Interviewer: The target is a SecDF P1 head subdomain-containing protein from Celeribacter: MRSLFPFLFVAVLSGCTPSKPAVSFVAKDTTSLVVYSDQIKSAKLLSPEDQYTNDTHYVISITLDDEAAQEFASFSQDRVGETIDVRVCGATVVSPYLQSAIYGGMFQMTAPDQDEAKRMRSILLGKVECPQH

The starting nanobody, numbered sequentially, is: QVQLQESGGGLVQAGGSLRLSCAASGNIFGINFMGWYRQAPGKERELVAGIVPEGNPYYADSVKGRFTISRDNAKNTVYLQMNSLKPEDTAVYYCAVQKLPPGFSAFDQIYWGQGTQVTVSS

Structure prediction before any mutation:
């Protein structure tokens, strides 16, 4: 019984254990940047109507916190002109082209439908764990 | 599409001041970053100063304490106040914005102004 109390509070009190991984960026040289759920300031779900498009895609617009945005700016600065793999739960979701270093800490991903968009948003925000194999 | 109009460049003596302006118009939705880059002859374009909606301004080390970036959200305009100018500040200054395109997976895309010349004489 005593071991259950220390595990939960020790993990939080240790401060060295990051929250759940939310998204990672992987460059061609395999260098990666991992962003954790507690580093995501917002993950906004945008419907097709909100985006003024001919497509039926849902979009999740992600804003990083200031620290993660600075790390992403540094990561992107050396990799202009590459495609960068964006991975969620270990799987590449998209590989957008990097036209410039990114200072605003924002990016977006499409989803095929509302249920998948909500599920992906919940994973990013750390409300749902990644599926096990 | 977003359009950027710079103004305020020119010739100034060392120790002088200039104020650059950049007005964003057209497709201004989703601007996540506004900033100033500069490019001197034979050198790569470098970020000088930038501002995000909810963050502190960024400054290159070479301009900290001398340059101040500010933003007028009602006019979608960013300003660069350049004080204590030095000959090494001579460059073409470019306004830039970063924004997300609608409807597909992307990082922010960058859009450039046409540039304004700043020349600082000895």
């Amino acid at each position: 019984m005593r071991s259950l109390f220390p595990f939960l509070f020790v993990a939080v009190l240790s401060g060295c254990t990051p929250s759940k991984p939310a998204v990672s960026f992987v460059a061609k040289d395999t260098t990666s940047l991992v962003v954790y759920s507690d580093q995501i300031k917002s993950a906004k779900l945008l419907s097709p109507e909100d985006q003024y498009t001919n497509d039926t895609h849902y979009v999740i617009s992600i804003t990083l916190d200031d620290e993660a945005a600075q790390e992403f700016a540094s990561f992107s600065q050396d990799r202009v002109g590459e495609t960068i793999d964006v991975r969620v739960c270990g799987a590449t979701v998209v590989s957008p082209y990097l036209q410039s270093a990114i200072y605003g800490g924002m990016f977006q991903m499409t989803a095929p439908d509302q249920d998948e968009a909500k599920r992906m948003r919940s994973i990013l925000l750390g409300k749902v764990e990644c599926p096990q194999h | 599409q977003v359009q950027l109009q710079e103004s305020g460049g020119g010739l100034v003596q060392a120790g002088g001041s200039l104020r650059l302006s950049c007005a964003a118009s057209g497709n201004i939705f989703g601007i996540n970053f506004m900033g100033w880059y500069r490019q001197a002859p034979g050198k790569e374009r470098e970020l000088v100063a930038g501002i995000v909606p909810e963050g502190n301004p960024y400054y290159a080390d070479s301009v900290k304490g001398r340059f101040t970036i500010s933003r007028d959200n009602a006019k979608n305009t960013v300003y660069l106040q350049m004080n204590s100018l030095k000959p090494e500040d001579t460059a073409v200054y470019y306004c830039a914005v970063q924004k997300l395109p609608p409807g597909f997976s992307a990082f922010d895309q960058i859009y450039w102004g046409q540039g304004t010349q700043v020349t600082v004489s000895s």

Designer: All structures and binding outcomes here are predictions, with no experimental measurements behind them.

Interviewer: What would you expect from F33M, P101H and D108I in the binder?

Designer: Much weaker predicted binding. Binder Phe33 in CDR1 rests against target Tyr103, while Pro101 and Asp108 in CDR3 only graze the target. The mutant has no reliable pose, so the damage can't be traced to one swap.

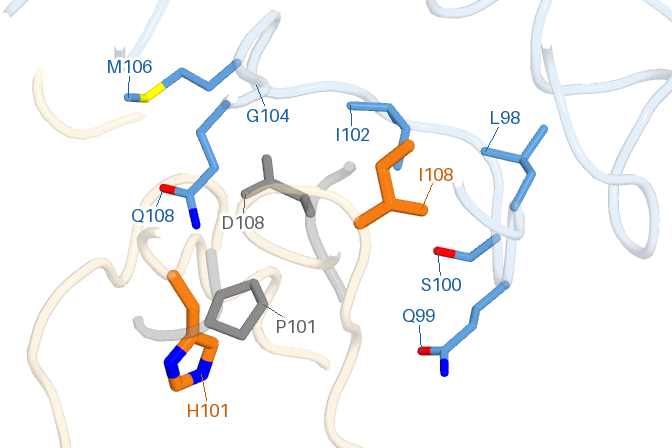
D108I and P101H laid onto the earlier pose, with old side chains gray, new ones orange and target residues, including Ile102, Met106 and Gln108, blue. In every panel, a dashed line is a polar contact in that particular model; the text counts only contacts that most of the models share.

Interviewer: Would a mutant with N32A, P102A and S105I bind more weakly than the starting design, or more strongly?

Designer: Far more weakly, the prediction says. Binder Asn32 lies against target Met106, and Pro102 and Ser105 brush target Thr53 and Gln108. No convincing complex emerges afterward. Losing proline's rigidity might reshape CDR3, but either other swap could be responsible.

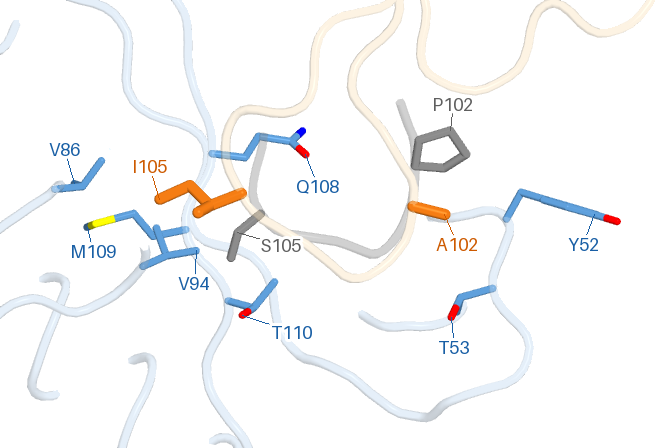
S105I and P102A near target Thr53, Gln108 and Thr110.

Interviewer: Does binding survive F107P intact?

Designer: No, predicted binding weakens drastically. Binder Phe107 in CDR3 nestles among hydrophobic target residues, including Phe72, Pro96, Leu98, Ile102 and the target's own Phe107. Proline probably leaves that pocket unfilled while constraining the backbone, and the mutant can't be placed with confidence.

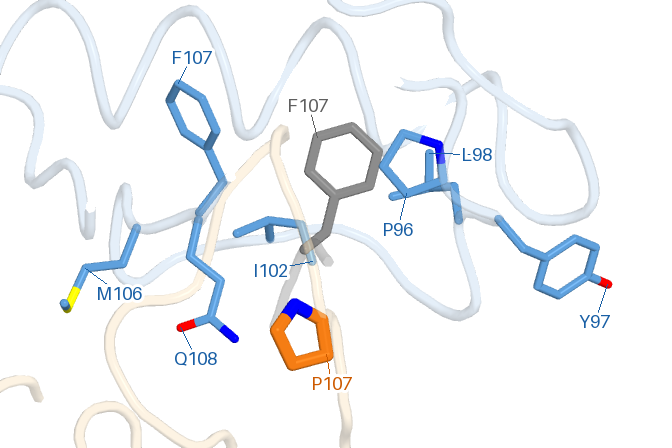
F107P laid onto the earlier pose, among target Pro96, Leu98, Ile102 and Phe107.

Interviewer: If L100F, F104Y and Q109R were the only differences, would binding remain the same?

Designer: No, it is predicted to increase, making this CDR3 mutant the running best. Binder Leu100 meets only target Gln108, whereas phenylalanine also covers target Met106 and Phe107. Binder Phe104 hardly reaches the surface, but tyrosine lies against target Val59 and Gln108 through Thr110, hydrogen-bonding to the Gln108 backbone. Binder Arg109 adds a hydrogen bond to its position's contact with target Gln99, while binder Phe107 loses target Phe25. Fuller coverage of the target's strands plausibly helps, though no swap is isolated.

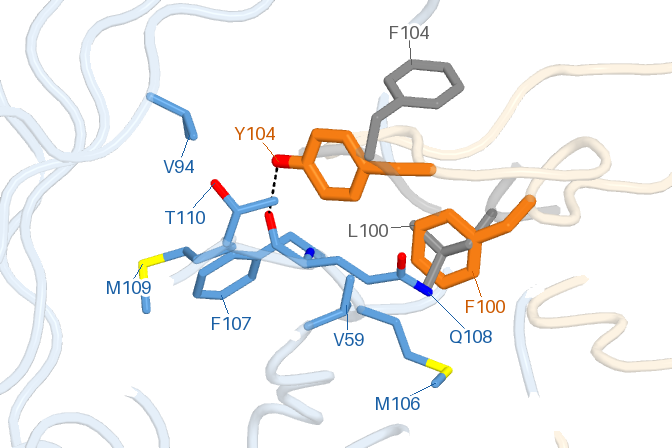
F104Y and L100F beside target Val59 and Met106 through Thr110.

Interviewer: What would you expect from adding F33Y, E54G and A106G?

Designer: Expect much weaker binding, with no dependable pose. Binder Phe33 contacts target Tyr103 and Gly104, and Glu54 now only skims target Lys41. Binder Ala106 touches target Pro96 and pairs backbones with target Gln108. Glycine could loosen that pairing, although the swaps can't be separated.

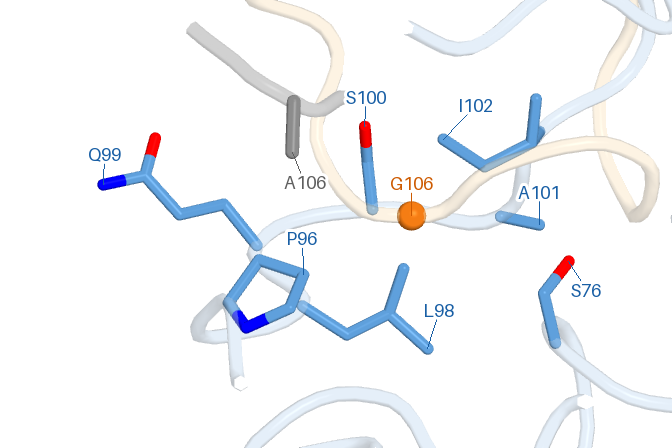
A106G laid onto the earlier pose, near target Pro96 and Leu98.

Interviewer: Would R109E bind more weakly than the running best, or more strongly?

Designer: Probably neither; the predictions are roughly equal. Glutamate gives up arginine's hydrogen bond and most of its contact with target Gln99, and binder Ile110 eases off target Ser100. Tolerating a charge reversal suggests that this side chain contributes little. The running best keeps arginine.

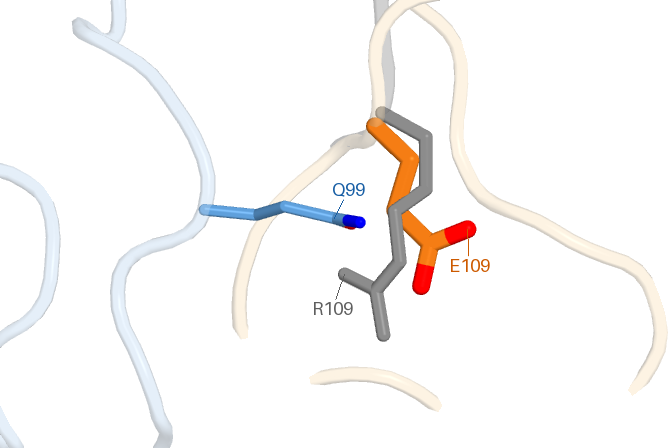
R109E beside target Gln99.

Interviewer: Does binding survive N32K, G55K and S105R?

Designer: No, computed binding falls sharply. Beforehand, binder Asn32 sits on target Met106, while Gly55 and Ser105 just reach target Asp66 and Gln108. Three long, positive side chains may be hard to accommodate, but without a credible pose the cause stays open.

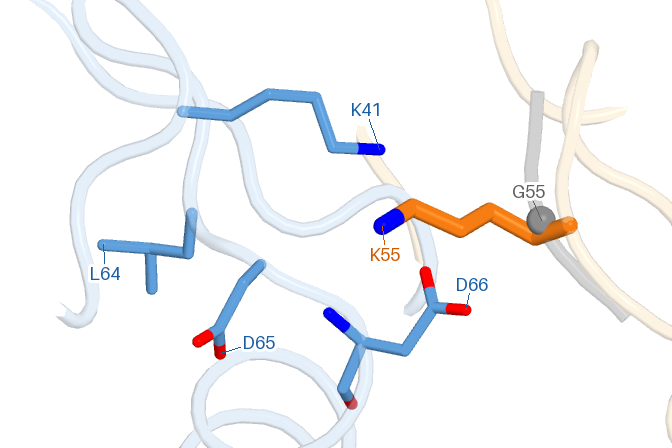
G55K laid onto the earlier pose, near target Lys41, Asp65 and Asp66.

Interviewer: If F33V were the only difference, would binding stay the same?

Designer: No, it is predicted to decrease. Valine keeps the contact with target Tyr103 but loses Gly104. Binder Tyr58 gains contact with that tyrosine, yet hydrogen bonds disappear from binder Gln98 to its backbone and from binder Arg109 to target Gln99. The larger ring probably seats this target loop better.

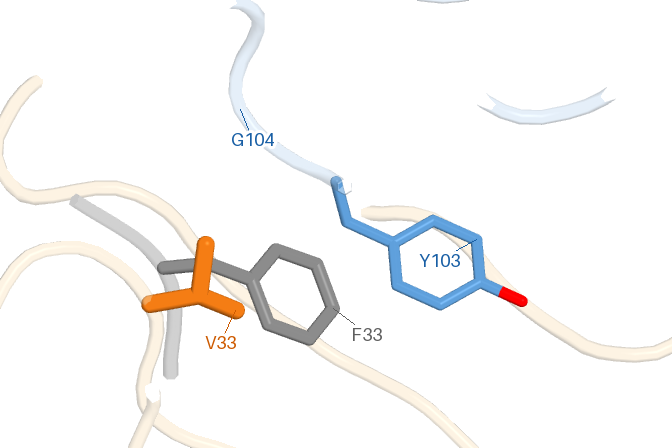
F33V beside target Tyr103 and Gly104.

Interviewer: What would you expect from G55D, G103N and Y104E?

Designer: Far weaker predicted binding, and no trustworthy pose. The two binder glycines scarcely meet target Asp66 and Thr53, but binder Tyr104 spreads across the target's strands. Glutamate would replace that aromatic surface with a charge beside target Val59, and aspartate might repel target Asp66. Both explanations are inferences.

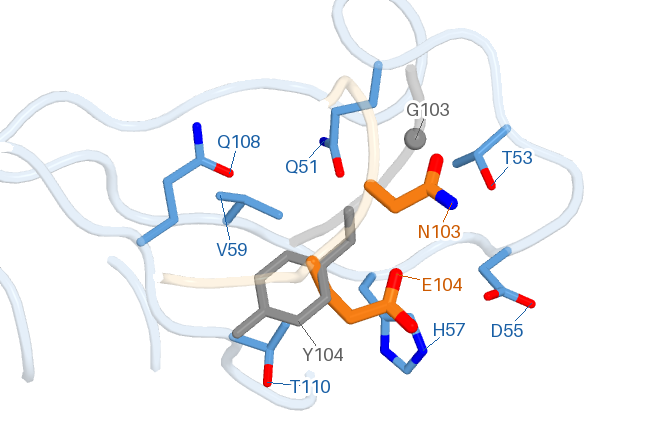
Y104E and G103N laid onto the earlier pose, near target Thr53, Val59 and Gln108.

Interviewer: Would S105F alone bind more weakly or more strongly?

Designer: Much more weakly, by prediction, with no settled placement. Binder Ser105 only brushes target Gln108, so its contacts don't explain the loss. Serine may help CDR3 hold its shape.

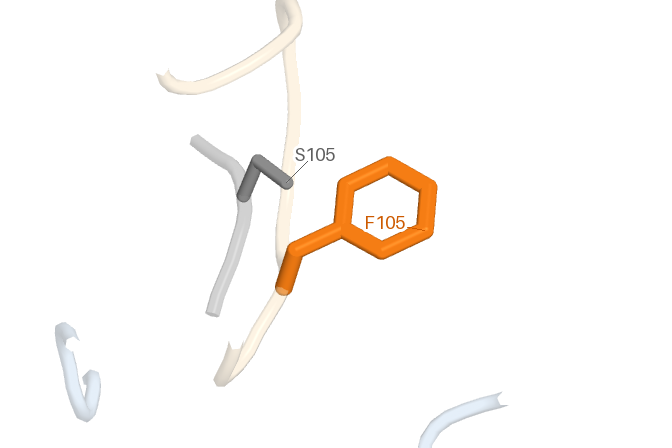
S105F, with no target residue close enough to be drawn.

Interviewer: Does binding survive N56I intact?

Designer: Yes, and it is predicted to improve, so this becomes the running best. In CDR2, Asn56 hardly touches Asp66 on the target's helix, whereas isoleucine settles against it. Binder Val52 and Tyr58 gain contacts with target Gly104 and Tyr103, respectively. A snugger CDR2 apparently outweighs binder Arg109 drifting from target Gln99 and binder Gln98 losing its hydrogen bond to target Tyr103.

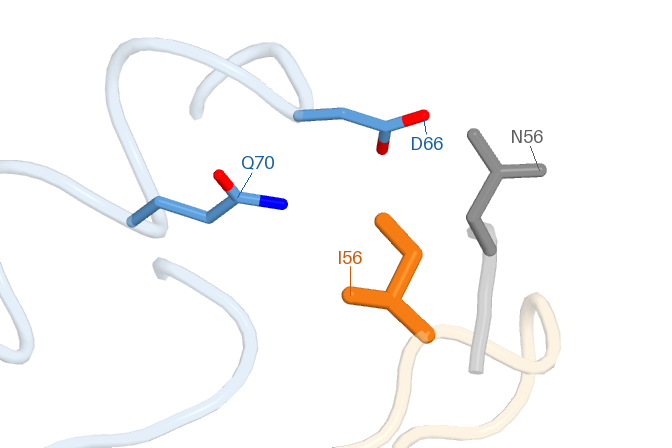
N56I beside target Asp66 and Gln70.

Interviewer: If E54G, D108P and I110Q were the only further differences, would binding remain the same?

Designer: No, modelled binding increases, and all three carry forward. Binder Pro108 rests on target Ile102, which aspartate only grazes. Gly54 gives up a salt bridge to target Lys41, and Gln110 stays peripheral, as isoleucine is. Binder Tyr58 and Gln98 gain hydrogen bonds to the target's Tyr103 backbone, although Gln98 loses its bond to target Ser100 and Val52 leaves target Gly104. Proline may supply a better hydrophobic fit and a stiffer loop, but the credit belongs to the group.

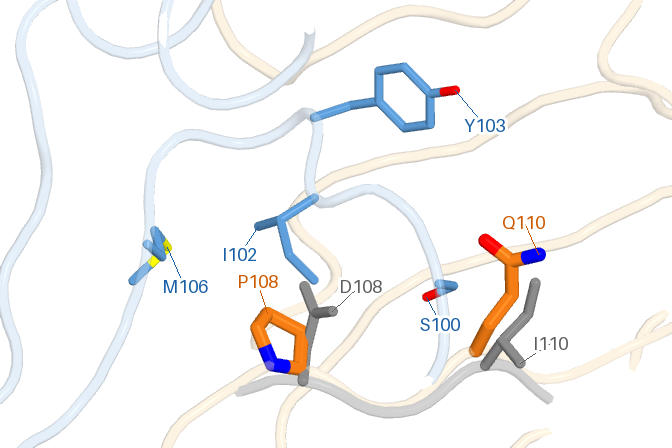
D108P and I110Q near target Ser100, Ile102 and Tyr103.

Interviewer: What would you expect from R109P?

Designer: Expect far weaker binding, without a reliable pose. Binder Arg109 now scarcely touches target Gln99, so lost contact is an unlikely cause. Since glutamate is tolerated here in an earlier mutant, I suspect the backbone: a second proline after Pro108 could distort CDR3.

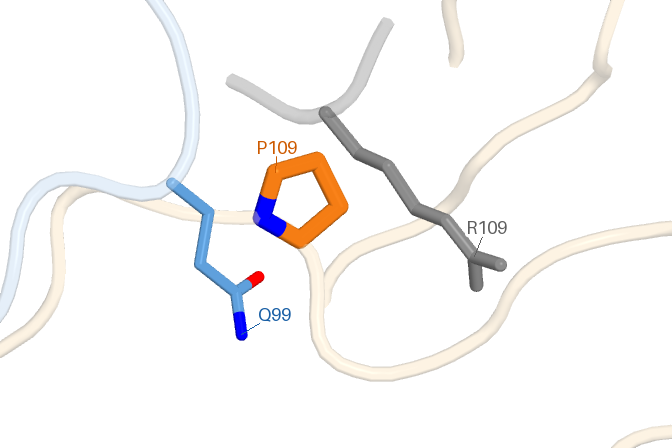
R109P beside target Gln99.

Interviewer: Would F33Y, Y58F and S105R together bind more weakly or more strongly?

Designer: More weakly, according to the prediction. Binder Tyr58 touches target Gln70, Ala73 and Tyr103, and hydrogen-bonds to the Tyr103 backbone. Phenylalanine, lacking the hydroxyl, keeps only the packing against Tyr103. Binder Tyr33 preserves its position's contact with that residue, and Arg105 trades a glancing touch on target Gln108 for a hydrogen bond to target Gln99. The visible losses point toward Y58F without isolating it.

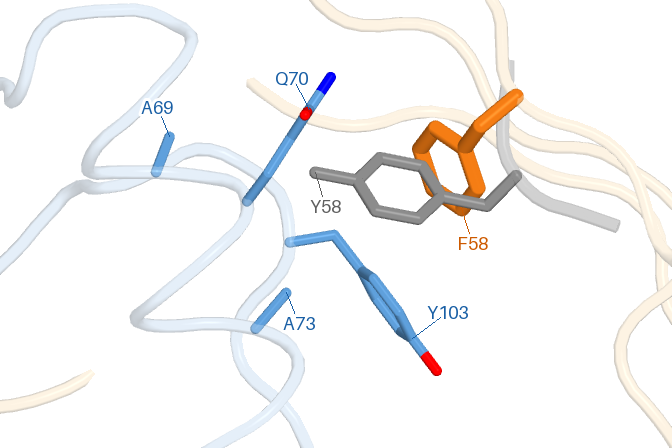
Y58F near target Gln70, Ala73 and Tyr103.

Interviewer: Does binding survive N32S, Y58S and S105N intact?

Designer: No, it is predicted to weaken. Binder Ser32 still meets target Met106, and Asn105 brushes target Gln108 as serine does. But Ser58 makes no lasting contact, and binder Ile56 loses target Asp66. Again, removing the tyrosine seems to loosen the hold on the helix.

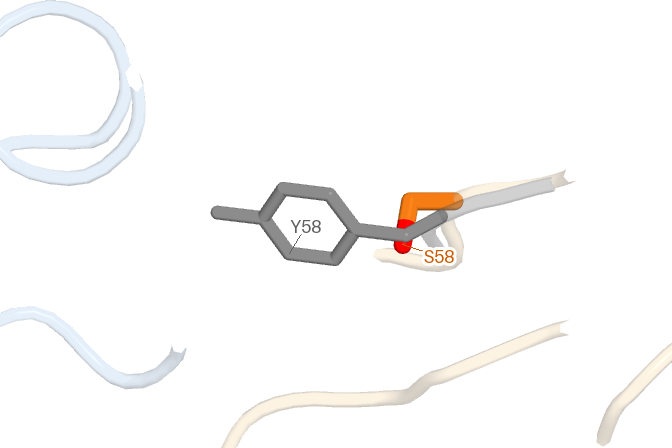
Y58S, with the old binder laid onto the new pose and no target residue near enough to draw.

Interviewer: Which design comes out best overall?

Designer: The one carrying E54G, N56I, L100F, F104Y, D108P, Q109R and I110Q. Its predicted binding is far better than the start's, and its interface is confidently modelled: QVQLQESGGGLVQAGGSLRLSCAASGNIFGINFMGWYRQAPGKERELVAGIVPGGIPYYADSVKGRFTISRDNAKNTVYLQMNSLKPEDTAVYYCAVQKFPPGYSAFPRQYWGQGTQVTVSS

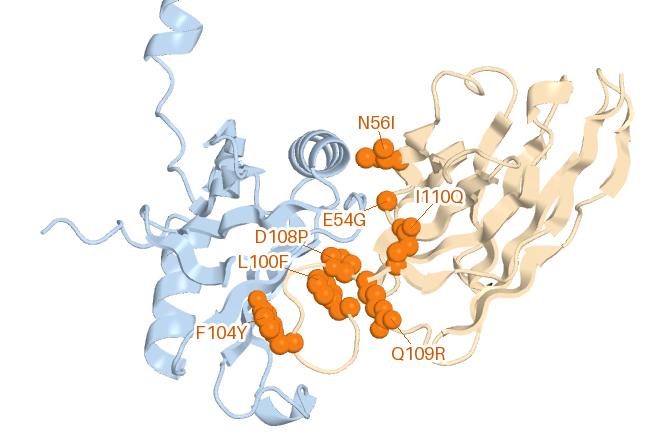
The final complex, with the target pale blue, the binder pale orange and side chains changed from the start as orange spheres.

Interviewer: So what does this target want from a binder?

Designer: The predictions favor an aromatic CDR3, with binder Phe107 in the hydrophobic pocket and Phe100 and Tyr104 across the target's strands. Between them, the small Ala106 pairs backbones with target Gln108, and nearby Pro108 meets target Ile102. Around target Tyr103, they favor a ring at binder position 33, with Tyr58 and Gln98 hydrogen-bonding to the target's backbone. At binder position 56, isoleucine suits the helix better than asparagine.

They argue against shrinking binder Phe33 to valine, proline at 107 or 109, and phenylalanine at 105, where serine is the safest choice. Replacing Tyr58 or putting a charge at 104 also looks risky, though that evidence comes from combined swaps.